User: My target is a bacterial antibiotic biosynthesis monooxygenase: MVVVVFRSRLKEGGEAELGKVGMRMYELASAMPGFLSYKDFVAEDGENVSIIEFDSIETVDAWREHPEHREAQRRARTEFFTEYQIQVCTPVRERAFKG
My starting nanobody is: EVQLVESGGGLVQAGGSLRLFCAASGFTYDSFASAWLRQAPGKRREWVADILGSGRTSYADSVKDRFTISRDNAKNTVSLQMNSLKPEDTAIYFCARTHLFYYDYRDRSERQYAYWGQGTQVTVSS

Co-folded model of the target and the binder:
């Protein structure tokens, strides 16, 4: 299992256009054979965090290399974000409870 | 607006087969995860099966090898083939789809689903 943590802050006024691009990125991720989960969070200070999970690094790499995803990243650097950080992680330890 | 309508329910004898259909209308994306859930009298809705945008399918242990979920993207429909039916399969069956931007393979509860049909009754007599 591979966990992608994407942190970002939007430029002022970019919310609607970023919503359209984000929808397409979710669609591409969810169509990958090894896709497991996708969730978005917003911190109180306005930072956006997406947590995306895939079954393997090969699936993550396939998603990252998709032409539409590469174009979205190029646009992000110039149009949408004041800052962002991407971490591609493997779990070192896991424990879960479900009531 | 997404609307989901189930059909194909009815009365069937144990050991028989039935096929349920779920027709969707309105704005929908191929990436929505679609599912069937069921509710027996006096019980909570339980997850039965899902199908992801990739075509990946998963089944509850109680129906594995007896039920098959499938999707026809051209018709925007999802179906559930139910074979070797048992009286324990008696329930109202609901078609559901997740929110956009949301799927968790670990969460098989009602809270994962944003869009629901009204349900179709399946009754399996002994």
């Amino acid at each position: 299992m591979v966990v992608v943590v994407f942190r970002s802050r939007l430029k002022e006024g970019g919310e609607a256009e970023l919503g359209k691009v984000g929808m397409r990125m979710y669609e591409l991720a969810s169509a990958m054979p090894g896709f497991l989960s996708y969730k978005d969070f917003v911190a109180e200070d306005g930072e956006n965090v997406s947590i995306i999970e895939f079954d393997s690094i090969e699936t993550v790499d396939a998603w990252r290399e998709h032409p539409e995803h590469r174009e979205a990243q190029r646009r992000a650097r110039t149009e949408f974000f004041t800052e962002y950080q991407i971490q591609v992680c493997t779990p070192v330890r896991e424990r879960a409870f479900k009531g | 607006e997404v609307q989901l309508v189930e059909s194909g329910g009815g009365l069937v004898q144990a050991g028989g087969s039935l096929r349920l259909f779920c027709a969707a209308s309105g704005f929908t994306y191929d990436s929505f995860a679609s599912a069937w859930l069921r509710q027996a009298p006096g019980k909570r809705r339980e997850w039965v099966a899902d199908i992801l945008g990739s075509g990946r399918t998963s089944y509850a242990d109680s129906v594995k090898d007896r039920f098959t979920i499938s999707r026809d993207n051209a018709k925007n429909t999802v179906s559930l083939q139910m074979n070797s039916l048992k009286p324990e399969d008696t329930a109202i069956y609901f078609c559901a789809r997740t929110h956009l931007f949301y799927y968790d393979y670990r969460d098989r509860s009602e809270r994962q689903y944003a869009y629901w049909g009204q349900g179709t009754q399946v009754t399996v007599s002994s």
Where do they meet?

Model: The structures and outcomes here are all computed, not measured. Numbering runs sequentially along each chain. The binder's CDR3 pairs with the target strand around L36 to K39, while CDR1 and CDR2 touch the helix carrying E27 and A31. Each design modifies the reference, meaning the best design so far, initially your starting sequence.

User: If the binder carries L52W and Y103E, does predicted binding get stronger?

Model: No, it is predicted to weaken. Binder L52 only grazes target F35, while Y103 rests against it and pairs backbones with target Y38. The variant has no reliable pose. Trading a ring for a charge may hurt, but neither replacement is isolated.

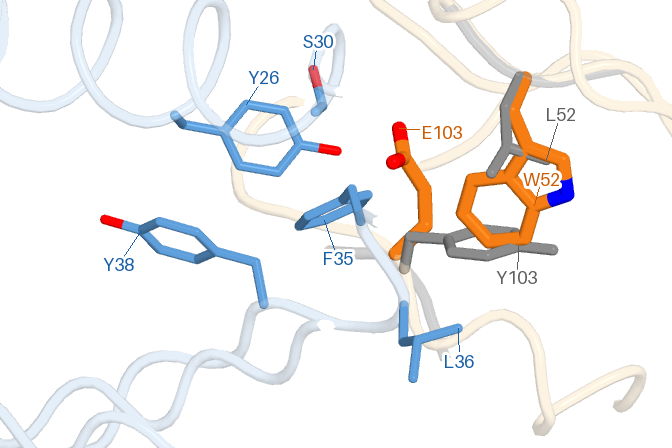
L52W and Y103E overlaid on the reference pose near target F35 and Y38, with old side chains gray, new ones orange and target residues blue. Here and below, any dashes link polar atoms that lie close in one sampled model; the text goes by what most predictions agree on, which may be fewer bonds.

User: True or false: F101W with D104Y strengthens predicted binding.

Model: False; modelled binding gets weaker. Binder F101 lies against target G22, M23 and Y26, and D104 forms a salt bridge with target K39. Tyrosine cannot supply that charge, though without a dependable pose the cause stays uncertain.

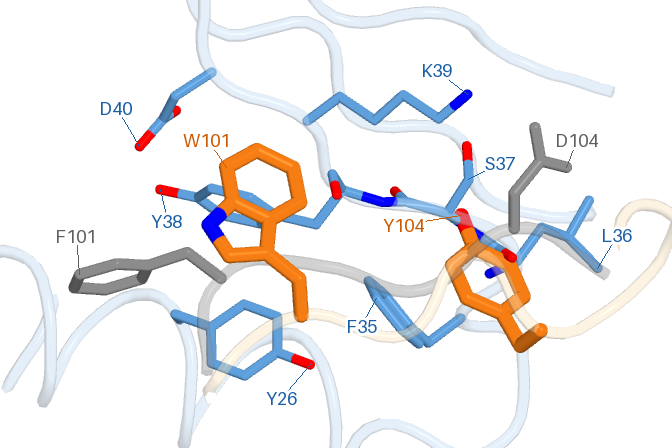
F101W and D104Y overlaid on the reference pose near target Y26, S37 and K39.

User: Would ordering F101W with D104I give me a better binder?

Model: No, a worse one is predicted, again with no settled pose. Both F101W designs also remove the aspartate facing target K39, so the larger ring, the lost charge or both could be responsible.

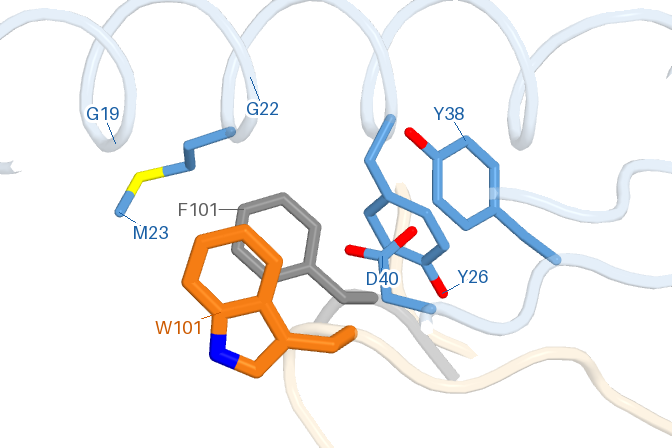
F101W overlaid on the reference pose near target G22, M23 and Y26.

User: Is Y102N an improvement over the reference?

Model: No, it is predicted to be on par, so the reference stays. Binder Y102 contacts target K39 and has a backbone hydrogen bond with Y26; asparagine only brushes these and Y38. The ring seems dispensable.

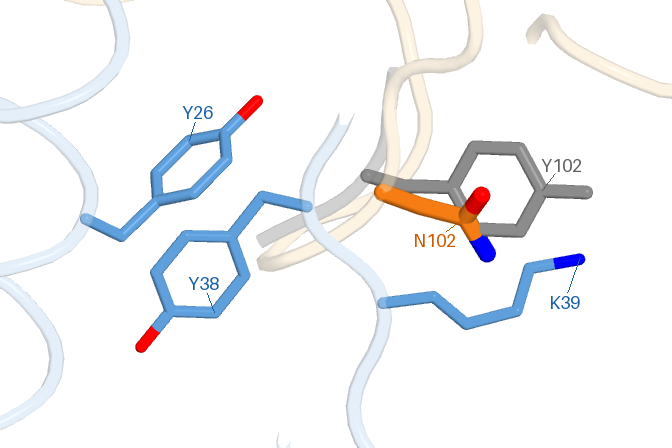
Y102N beside target Y26, Y38 and K39.

User: With F32M and G53L, is modelled binding tightened or loosened?

Model: Tightened, by the look of the prediction, and this becomes the reference. Binder F32 has no lasting contact, whereas methionine reaches target Y26, F35 and Y38. Binder G53 skims target S30, whereas leucine packs against E27 and S30. Binder R56 also gains a hydrogen bond to target P33's backbone. Either replacement may help by filling space along the helix.

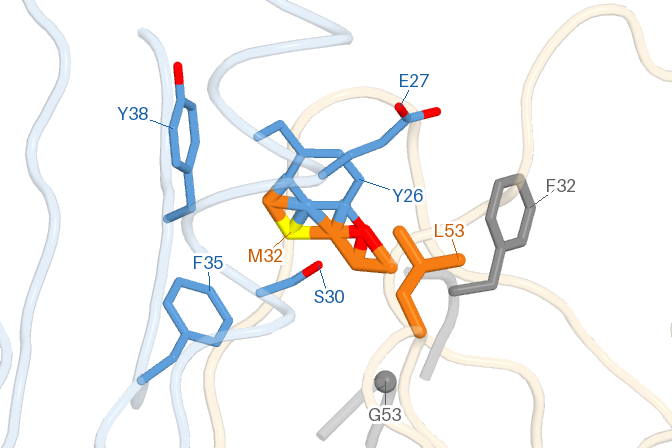
F32M and G53L beside target Y26, E27, S30, F35 and Y38.

User: Can you tell me whether S31L with Y103N damages the interface?

Model: Yes, predicted binding suffers greatly, and no reliable pose emerges. Binder S31 has no persistent contact in this reference, while Y103 lies against target F35 and L36. Losing that ring is the likelier cause, though unproven.

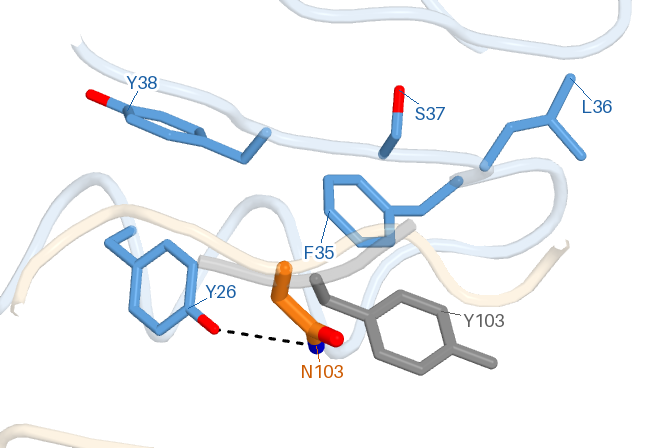
Y103N beside target F35, L36 and Y38.

User: If the binder carries R56P, does predicted binding get stronger?

Model: No, it is expected to weaken. Binder R56 hydrogen-bonds to the target backbone at P33 and F35. Proline cannot donate such bonds and may distort CDR2, although the variant's placement is uncertain.

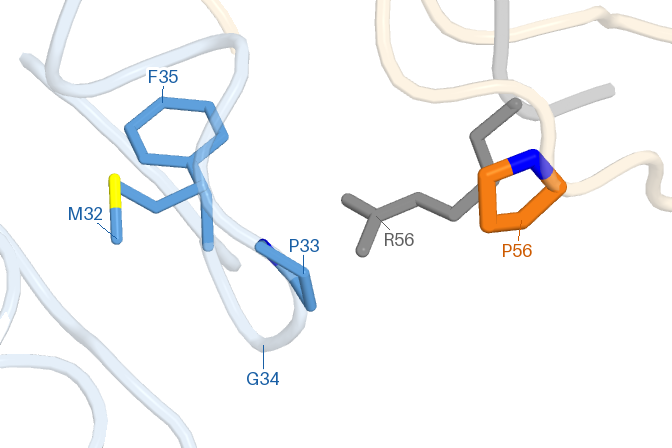
R56P beside target P33 and F35.

User: True or false: D30V with D104W strengthens predicted binding.

Model: False; computed binding gets much weaker, with no trustworthy pose. Binder D30 lacks a stable contact, but D104 sits against target S37 and K39. Tryptophan plausibly crowds that spot while removing the salt bridge, though D30V may contribute.

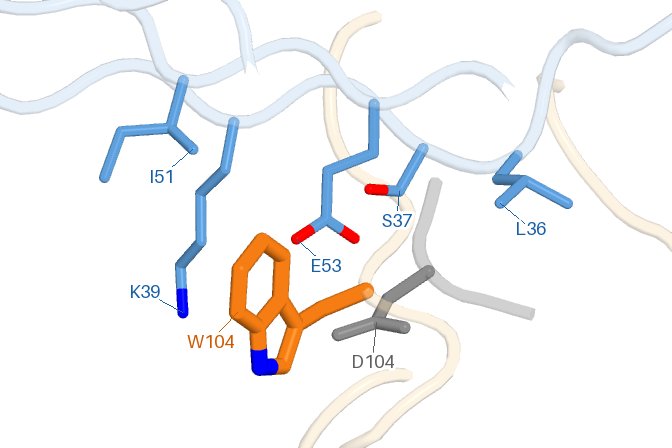
D104W beside target S37, K39 and E53.

User: Would ordering D30E with H99R give me a better binder?

Model: Yes, a better one is predicted, and both enter the reference. Neither original residue holds a target contact; E30 just reaches target M23, and R99 has no steady partner. Nearby contacts shift both ways: binder S54 gains a hydrogen bond to target S30, while binder M32 trades target F35 for M23. The contacts do not clearly explain the gain.

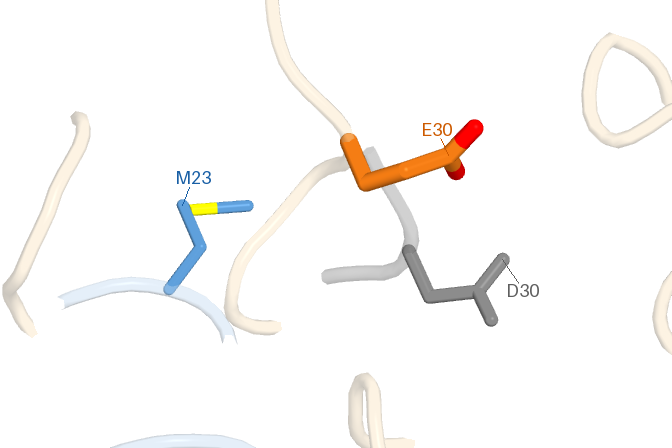
D30E beside target M23.

User: Is R56N an improvement over the reference?

Model: No, it is computed to be level, so R56 stays. Arginine touches target A31 and P33 and bonds to target M32's backbone; asparagine bonds to target S30's backbone instead. A shorter hydrogen-bond donor apparently suffices.

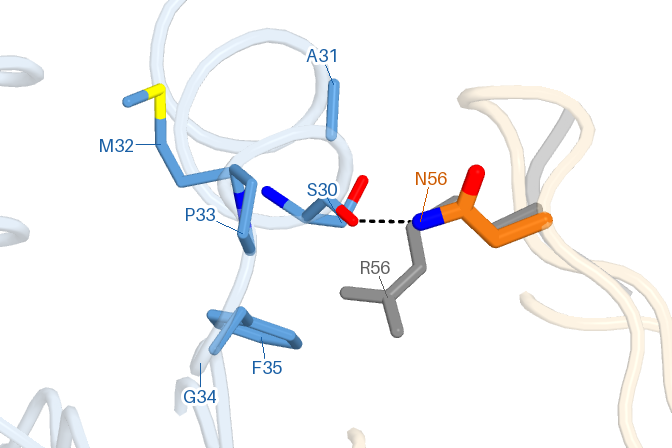
R56N beside target S30, A31, M32 and P33.

User: With L53W and F101K, is modelled binding tightened or loosened?

Model: Greatly loosened, the prediction suggests. Binder L53 covers target M23, Y26 and E27, but tryptophan keeps only E27. Binder K101 gains a salt bridge to target D40, yet loses F101's backbone pairing with it and the packing against target G22. The new charge pair seemingly cannot offset the combined losses.

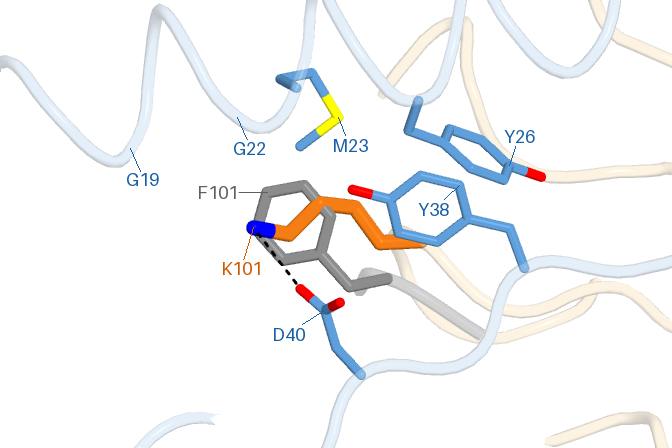
F101K beside target G22, M23, Y38 and D40.

User: Can you tell me whether Y105L damages the interface?

Model: No, predicted binding benefits greatly, making this the reference. Leucine keeps tyrosine's packing and backbone pairing with target L36. Binder R106 now also touches L36, while some helix contacts drop away. A compact aliphatic side chain may fit better here, but the contacts hardly explain so large a gain.

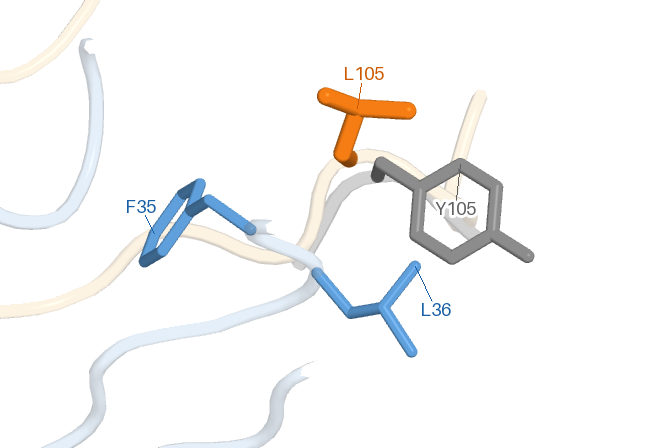
Y105L beside target F35 and L36.

User: If the binder carries S54T, does predicted binding get stronger?

Model: No, it weakens in the prediction. Binder S54 touches target E27 and A31 and hydrogen-bonds to S30; threonine retains only E27. Its extra methyl may disturb the fit against the helix.

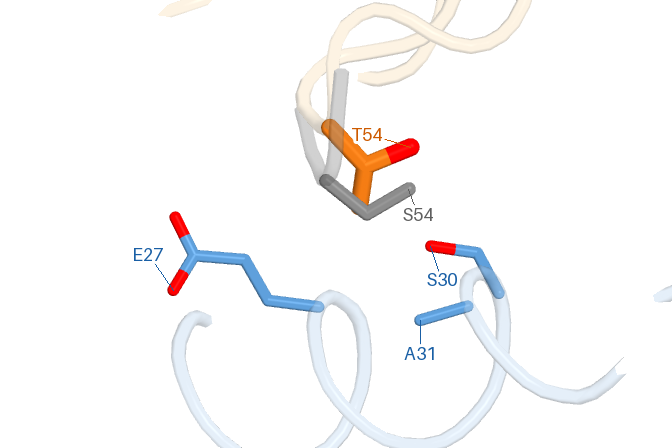
S54T beside target E27, S30 and A31.

User: True or false: R56F with R99L strengthens predicted binding.

Model: False; modelled binding falls sharply. Binder R56's hydrogen bonds to the backbone of target S30 and M32 give way to packing against S30 and A31. R99L removes a faint contact with target F41. Losing the donor at 56 is a plausible cause, but the replacements are not separated.

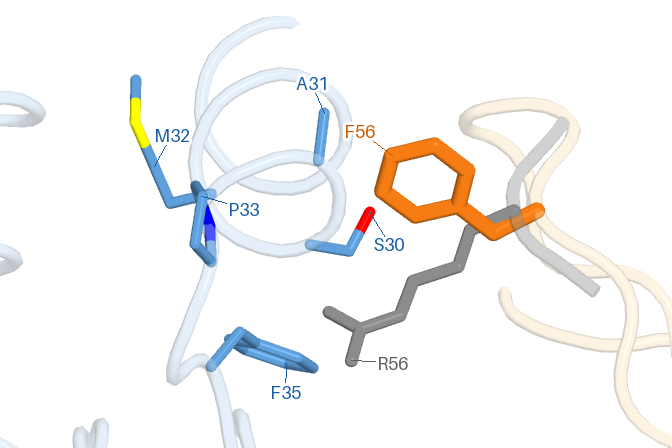
R56F beside target S30, A31 and M32.

User: Would ordering S54N with Y103V give me a better binder?

Model: No, a far worse one is predicted. Binder N54 adds hydrogen bonds to the target helix backbone but loses serine's packing against E27 and A31. Binder V103 keeps tyrosine's partners, target Y26, F35 and Y38. Valine may cover them less fully, though the contacts leave the drop unexplained.

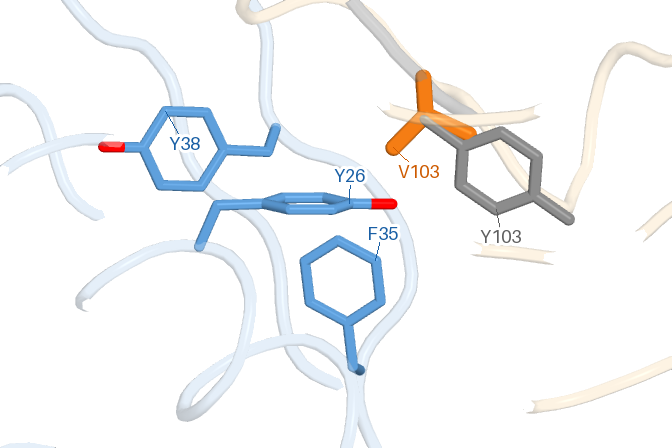
Y103V beside target Y26, F35 and Y38.

User: Is L52I an improvement over the reference?

Model: No, predicted binding is about equal, so L52 stays. Both isomers only graze target Y26 and S30, which may be why branching matters little.

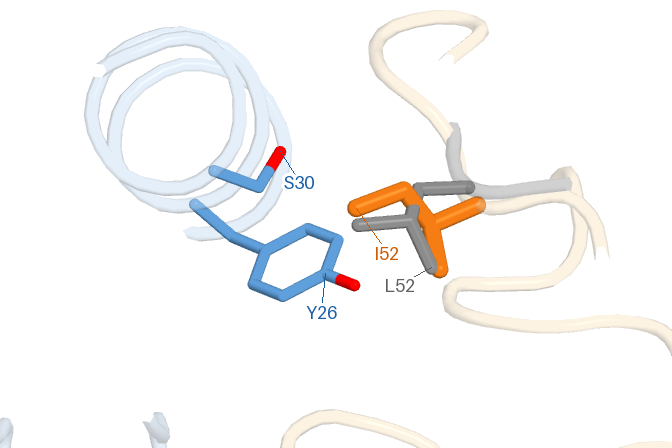
L52I beside target Y26 and S30.

User: With S54H and Y103L, is modelled binding tightened or loosened?

Model: Much loosened, going by the prediction. Binder H54 keeps the hydrogen bond to target S30, but it and binder L53 lose contact with target E27. Binder L103 retains target Y26, F35 and Y38. Bulk at 54, the missing ring at 103 or both may be responsible.

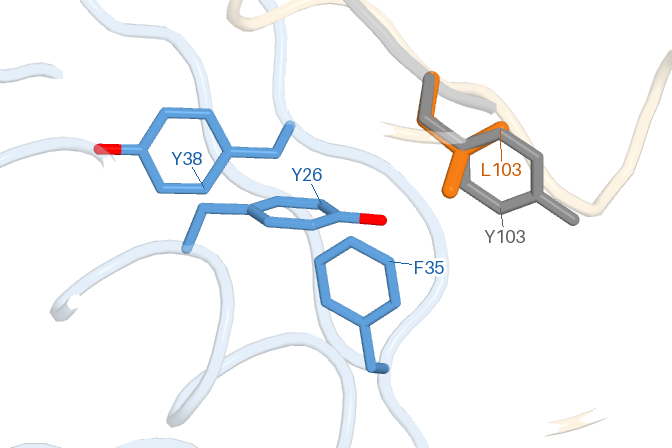
Y103L beside target Y26, F35 and Y38.

User: Which design ranks best overall?

Model: The one carrying D30E, F32M, G53L, H99R and Y105L. It is predicted to bind far better than the start, with a confidently modelled interface. Its sequence is: EVQLVESGGGLVQAGGSLRLFCAASGFTYESMASAWLRQAPGKRREWVADILLSGRTSYADSVKDRFTISRDNAKNTVSLQMNSLKPEDTAIYFCARTRLFYYDLRDRSERQYAYWGQGTQVTVSS

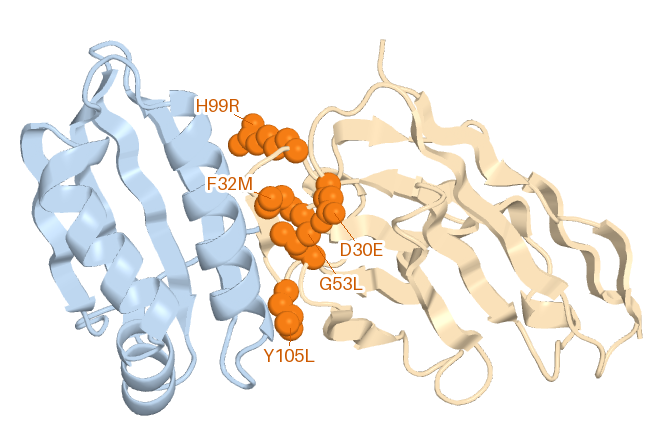
The final complex, with the target pale blue, the binder pale orange and side chains differing from the start as orange spheres.

User: What does this target want from a binder?

Model: The predictions favor a CDR3 whose positions 101, 103 and 105 pair backbones with target D40, Y38 and L36. They favor aromatic F101 and Y103, and D104 and R106 opposite the charges of target K39 and E53, although no design isolates these four. Leucine over tyrosine at binder 105 is the clearest single gain.

Along the target helix, they favor hydrophobic binder M32 and L53, introduced together, a small S54, and a donor at 56 for the target backbone. Binder E30 and R99 are favored as a pair for unclear reasons, while L52I and Y102N are tolerated.

They disfavor proline at binder 56 and threonine at 54. On the less certain evidence of paired replacements, they also disfavor other larger residues at 54, phenylalanine at 56, tryptophan or lysine at 101, losing the ring at 103, and bulky uncharged residues at 104.